A protein surface that mixes charged side chains, small hydrophobic patches and exposed backbone asks a binder to complement all three at once, while replacing the hydrogen bonds that buried polar groups once made with water. This was the problem posed to an antibody Fv by an MPN domain-containing protein from Methanothermobacter.

Target sequence: MYPMGLVEKIFALAGFKPVRRVVVDSEVMDEVLEIARRSHPHEFAALLEGRQEGEVLHVTGLIFLPSETSDEGAVMDVLMLPPFTGAVGSVHSHPGPVNLPSAADLHFFSKNGLFHLIIAHPYTMETVAAYTRNGDPVDFEVVP

Starting Fv: VH: QITLKESGPTLVKPTQTLTLTCTVSGFSVSVKAVHWIRQPPGKALEWLGVIIRGGIAKYNAAFMSRLTITKDNSKNQVVLTMNNMDPVDTATYYCARKESTTGPFAYWGQGTLVTVSS VL: DIQMTQSPSSLSASVGDRVTITCKASQDIDDNLAWYQQKPGKAPKLLIYDASTRETGVPDRFSGSGYGTDFTFTISSLQPEDIATYFCQQGYESPYTFGQGTKLEIK

This is the structural model for those sequences.
Amino acid sequence: MYPMGLVEKIFALAGFKPVRRVVVDSEVMDEVLEIARRSHPHEFAALLEGRQEGEVLHVTGLIFLPSETSDEGAVMDVLMLPPFTGAVGSVHSHPGPVNLPSAADLHFFSKNGLFHLIIAHPYTMETVAAYTRNGDPVDFEVVP
Amino acid sequence: QITLKESGPTLVKPTQTLTLTCTVSGFSVSVKAVHWIRQPPGKALEWLGVIIRGGIAKYNAAFMSRLTITKDNSKNQVVLTMNNMDPVDTATYYCARKESTTGPFAYWGQGTLVTVSS
Amino acid sequence: DIQMTQSPSSLSASVGDRVTITCKASQDIDDNLAWYQQKPGKAPKLLIYDASTRETGVPDRFSGSGYGTDFTFTISSLQPEDIATYFCQQGYESPYTFGQGTKLEIK
């Protein structure tokens, strides 16, 4: 596991505060759930677009990728992109009912942003789980 | 008013299974994580685990072989089950909630003392 | 797991005294440290979070500082109602871990 905190240490040196709240627009949640349902049984993956305002990370959109629509490794497609400065995290779907991160997911989370969503079948708000860079499960808020 | 309240037996014999229920009000367990934390008499608090929005639990590795956390969204309850209790498991058991996505445990139940003895 | 080492384990002081308690993390936790007060038979009460931010309603005499591995909690002028055990907690990563506590008594 990479030492967590490189990004946070850079932010602290620059005067940015650590993230304490994550807020996701309801339009983003509606969109990812719909895409996951339409992609089933293929995994869907995208990056989360957002900005930090003080201690609040606000997820405002999606960054769509050239996606592989297979049952395997949709998260791996995001690794082929150049660094993207507007991405704050990721989202991907699981075709089964389990919203726990795999070892590959954990490795990806450790390298690719602050906030990560997994959406498991049947792709409802009750099957969404959120994780930090370290794979710790966390709460988040949804706003209209 | 955000409240959490632990309920269940206060005396358990060694090898028995402990079941505790955390009943919450002022928020929904369907959207907010609930943590379990215990405190052996005179000792440091120990984090046991959490159950999150998606119904997935994460456990402290020291306890995970014996520990299950589940929830019932319709009853606004979280249930701790710990198998094979031992006298060293004697502690006050708390359920707790963080204020926001990260940060400290701002809301605690009153706690329930569970004694494990023959 | 991140070990939290707190000192002293007990402390006796007079009303009006400045009290200082320290907490050391076994690895860098940035400012992800909280301080709690616990009175006998009661649940912990959050006083300080993010190392230095007072929780709403907490008197100004309580303060915290630190970043990285070394953290300090201070009561600037001890009051009779401050008799309690105080402990730190890292929130950097699970399992979240706590200091063993400092029992504070009034002379």

Nothing was measured in a laboratory: every structure and every outcome was a computed prediction. HC and LC mark the binder's heavy and light chains, each numbered sequentially, and residues without either prefix belong to the target.

In the starting model, HC Thr101 and HC Thr102 of CDR-H3 paired their backbones with that of Arg20, whose side chain formed salt bridges with LC Asp31 and LC Asp50. CDR-H2 lay against Leu100, Met125, Pro137 and Phe140, and CDR-H1 met Asp139.

The first mutant, HC S100G + LC N32F, was more likely to bind, by the model. In CDR-L1, an asparagine that had only grazed Arg20 became a ring resting against Pro18 and Arg20, both suitable partners for an aromatic face. The CDR-H3 glycine gave up the serine's hydrogen bond to the Arg20 backbone, while framework residue HC Asn73 gained one to Glu126. Neither mutation could be credited alone, and both entered the parent sequence.

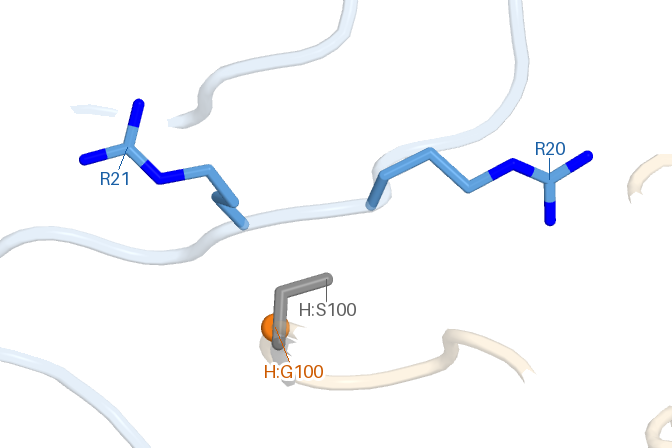
HC S100G beside Arg20 and Arg21, with the old side chain in gray, the new residue in orange and the target's residues in blue. Each close-up shows one of several predicted models, with close polar atoms joined by dashes; the description keeps to bonds found in a majority of the models.

With LC D50Y + LC S94R, predicted binding was much weaker. The complex could not be modelled reliably, leaving only the old contacts as evidence. Tyrosine removed the CDR-L2 charge that had paired with Arg20. Arginine, although opposite in charge to Asp136, may have been too large to replace the CDR-L3 serine hydrogen-bonded to it.

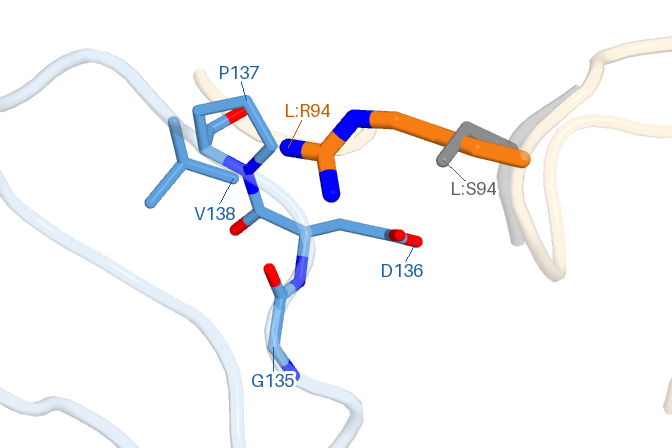
LC S94R laid onto the parent's pose, near Gly135, Asp136 and Pro137.

HC S30T + HC R53Q was predicted to be harmful, and its placement on the target was uncertain. HC Ser30 had made no steady contact, whereas HC Arg53 in CDR-H2 had lain against Met125 and Phe140 and hydrogen-bonded to the Phe140 backbone. In this parent, the shorter glutamine may have been unable to keep those contacts.

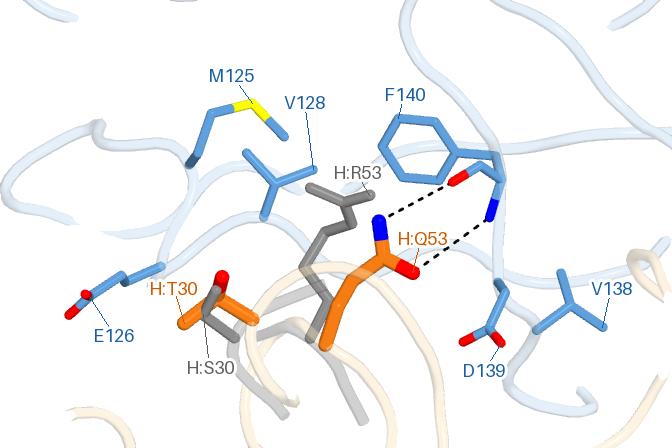
HC S30T + HC R53Q with Met125, Glu126, Asp139 and Phe140.

The model found HC R53L + LC E93K far less likely to bind, and settled on no dependable arrangement. Leucine had no side-chain donor for the Phe140 backbone. LC Glu93 had merely brushed Asn134 and Asp136, though an effect of its charge reversal could not be excluded.

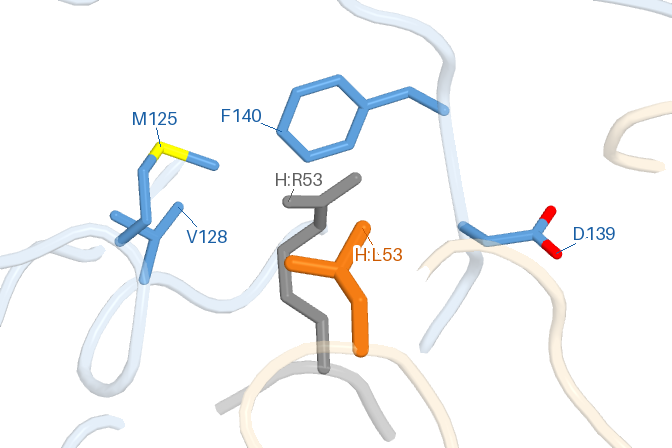
HC R53L among Met125, Val128, Asp139 and Phe140.

For HC R53L + LC Y96F, predicted binding was also much weaker, with no trustworthy structure. The CDR-L3 mutation removed only a hydroxyl from a residue scarcely in contact with Asp136, which directed suspicion toward the shared leucine.

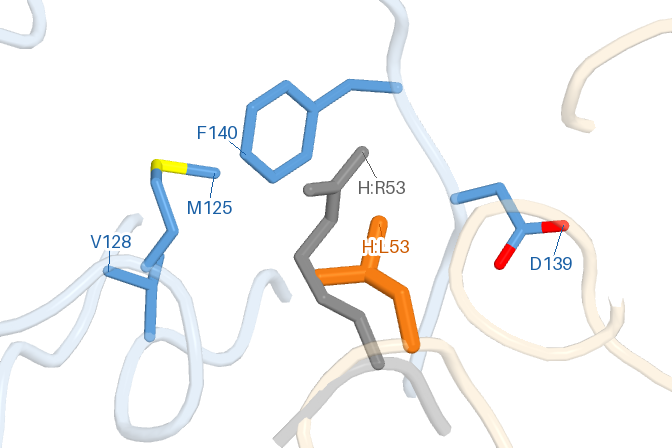
HC R53L shown with Met125, Val128 and Phe140.

HC R53L + HC T102K was predicted to be very harmful and could not be placed with confidence. Lysine removed the hydroxyl through which HC Thr102 had bonded to the Val19 backbone. Still, large losses with three different partners suggested that leucine suited HC position 53 poorly.

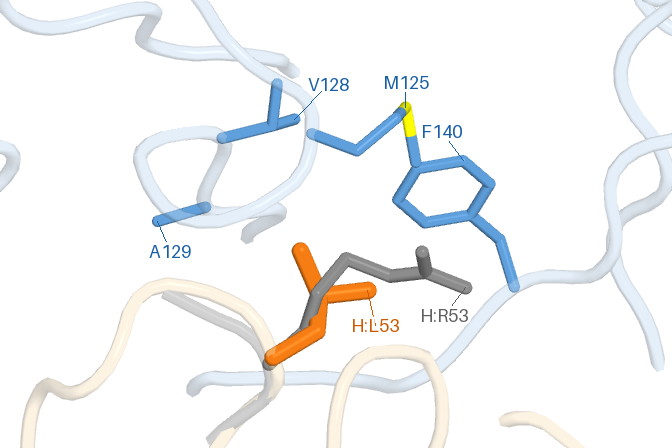
HC R53L near Met125, Val128, Ala129 and Phe140.

The mutant HC R53Q + HC G100S was much less likely to bind, by the model, and its geometry remained unresolved. It replaced the arginine again and restored the original serine where glycine had lightly touched Arg20, Arg21 and Asp139. The drop exceeded that of the earlier glutamine mutant, hinting that glycine was useful in CDR-H3.

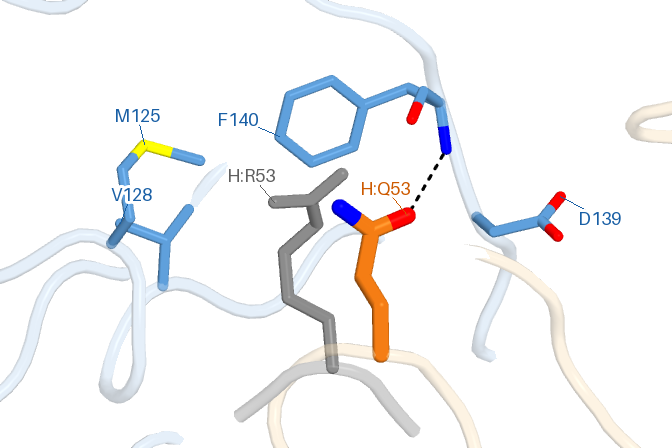
HC R53Q beside Met125, Val128, Asp139 and Phe140.

HC V31Y + HC I52F made predicted binding much stronger. Valine had hardly reached Asp139, but tyrosine settled against Met125. Phenylalanine kept the isoleucine's contact with Pro137 and exchanged Ala129 for Leu6 and Val138, so the two rings probably buried more nonpolar surface. The Fv shifted, bringing HC Thr102 against Glu8 and LC Asp30 against Lys9, while HC Arg53 lost its Met125 packing and its hydrogen bond to Phe140. This mutant became the parent sequence.

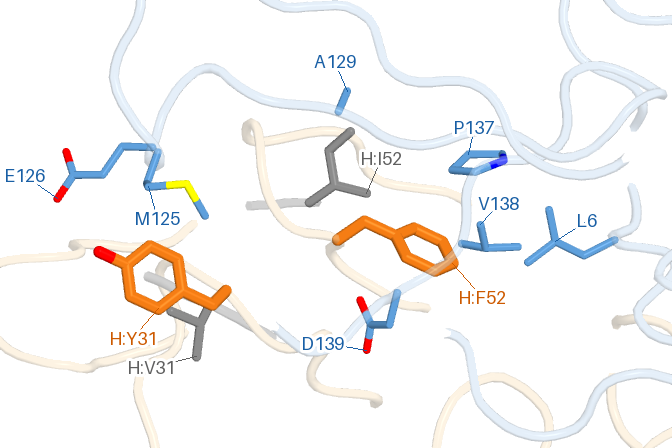
HC V31Y + HC I52F with Leu6, Met125, Pro137 and Val138.

Predicted binding weakened with HC S30I + HC T101S. Serine preserved the threonine's contacts, including hydrogen bonds to the Val22 and Asp139 backbones. Isoleucine pressed against Glu126, previously only skimmed, and may have been a poor neighbor for a carboxylate. The Fv also moved, trading packing at Glu8 and Lys9 for Tyr2 and Pro3, so the contacts identified no single cause.

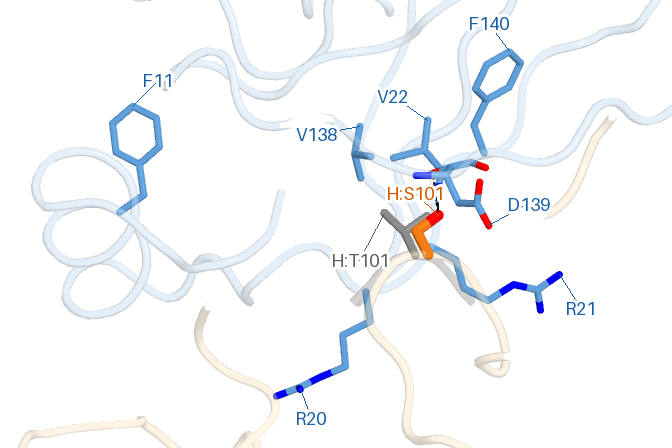
HC T101S with Arg20, Arg21, Val22 and Asp139.

HC F52W + LC Y96R was predicted to be severely harmful, and no credible complex emerged. Tryptophan may have overfilled the space bounded by Leu6, Pro137 and Val138. LC Tyr96 had by now been touching and hydrogen-bonding to Glu8, an arrangement that a flexible arginine might not reproduce despite its favorable charge.

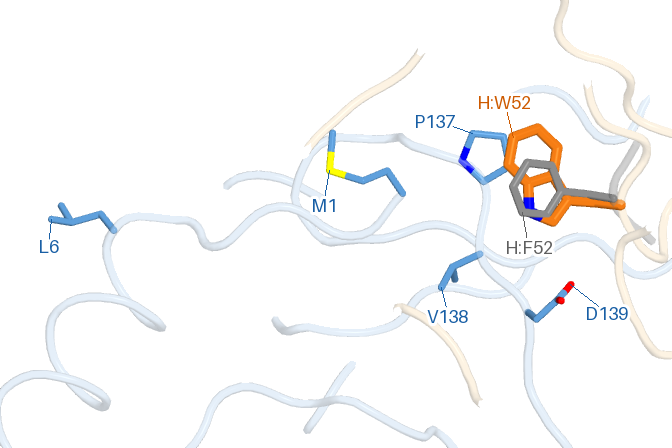
HC F52W near Leu6, Pro137, Val138 and Asp139.

By the model, HC T101N + LC D50S was less likely to bind. Asparagine retained the threonine's hydrogen bonds, but serine reduced a salt bridge with Arg20 to a hydrogen bond from an uncharged group. The Fv shifted and lost some packing at Glu8 and Lys9. Poorer charge pairing around Arg20 was a plausible cause, though it was not isolated.

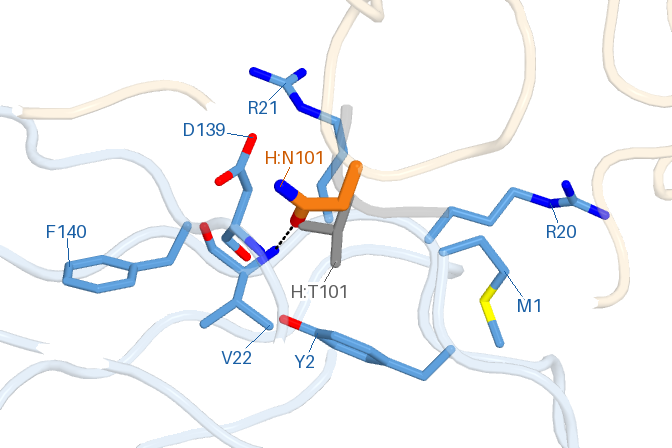
HC T101N beside Arg20, Arg21, Val22 and Asp139.

The CDR-H3 mutant HC G100P + HC T102S gave weaker predicted binding. Proline gained contact with Arg21, but serine lost the threonine's packing against Glu8 and Phe11 and held only a side-chain hydrogen bond to the Arg20 backbone. Backbone pairing with Arg20 vanished at HC positions 101 and 102, as did the salt bridge from HC Lys32 to Asp139. The rigid proline may have bent the loop out of register.

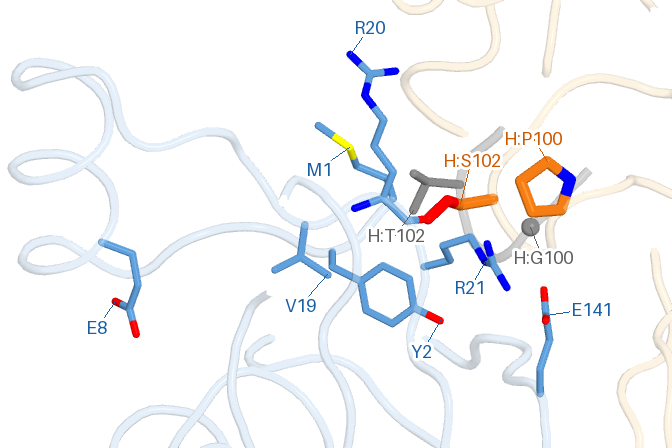
HC G100P + HC T102S with Glu8, Val19, Arg20 and Arg21.

HC K32R + HC R53Q was predicted to be helpful. Arginine kept the lysine's salt bridge to Asp139 and also reached Glu141. Glutamine stayed against Phe140, exchanging the old hydrogen bonds to the Met125 and Val128 backbones for bonds to Asp139 and the Phe140 backbone. Since glutamine had twice accompanied losses, its value probably depended on HC Arg32 or on the shift that came with the aromatic pair. Both mutations joined the parent sequence.

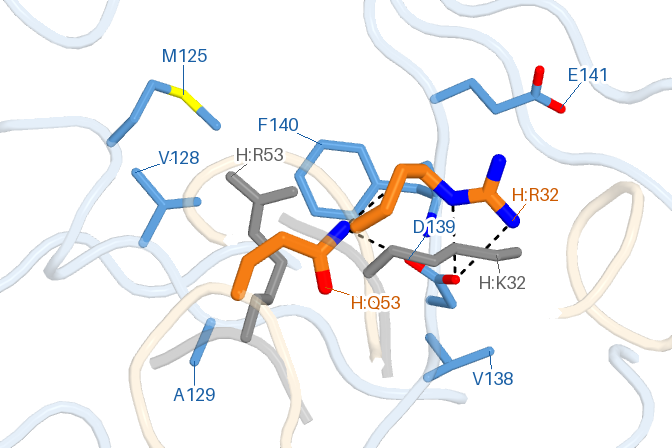
HC K32R + HC R53Q with Met125, Asp139, Phe140 and Glu141.

HC G54L + LC S94K was far less likely to bind, by the model, and yielded no reliable structure. LC Ser94 no longer made a steady contact, but the backbone of HC Gly54 had hydrogen-bonded to Asn99 and Val128. So close an approach probably left no room for leucine.

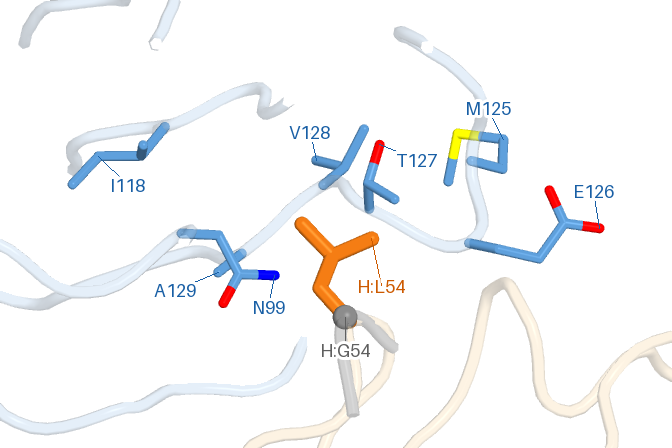
HC G54L laid onto the parent's pose, near Asn99, Val128 and Ala129.

The best design therefore carried HC V31Y + HC K32R + HC I52F + HC R53Q + HC S100G + LC N32F. Its interface was modelled with confidence, and its predicted binding was much stronger than that of the starting Fv.

Final Fv: VH: QITLKESGPTLVKPTQTLTLTCTVSGFSVSYRAVHWIRQPPGKALEWLGVIFQGGIAKYNAAFMSRLTITKDNSKNQVVLTMNNMDPVDTATYYCARKEGTTGPFAYWGQGTLVTVSS VL: DIQMTQSPSSLSASVGDRVTITCKASQDIDDFLAWYQQKPGKAPKLLIYDASTRETGVPDRFSGSGYGTDFTFTISSLQPEDIATYFCQQGYESPYTFGQGTKLEIK

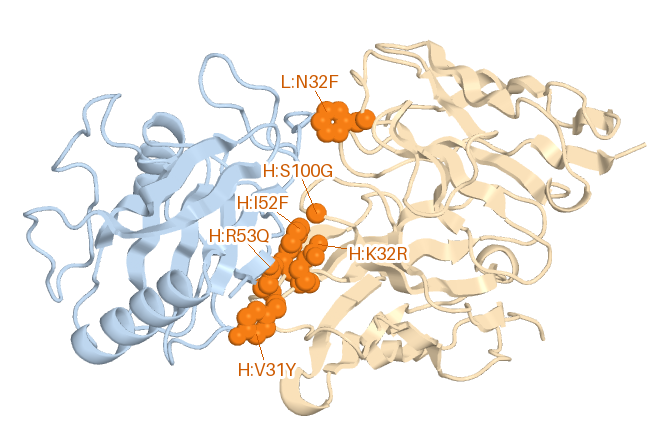
The final complex, with the target in pale blue, the binder in pale orange and side chains that differ from the start as orange spheres.

The predictions favored a binder that satisfied the target's exposed backbone. HC Thr101 and HC Thr102 paired with Arg20, preceded by a flexible HC Gly100, while HC Gly54 met Val128 and HC Ala33 bonded to Asp139. Around these, the preferred design placed aromatic rings at HC 31 against Met125, at HC 52 against Pro137 and Val138, and at LC 32 against Lys9 and Arg20. Charged groups had matching partners: LC Asp31 and LC Asp50 for Arg20, HC Arg32 with the polar HC Gln53 for Asp139, and the LC Tyr96 hydroxyl for Glu8.

Because mutations came in pairs, the cautions were inferences. The predictions disfavored leucine at HC 53, bulk at HC 54, tryptophan at HC 52, proline at HC 100, replacement of either CDR-H3 threonine, loss of the acid at LC 50, and long basic side chains in CDR-L3, even where a target carboxylate lay close by.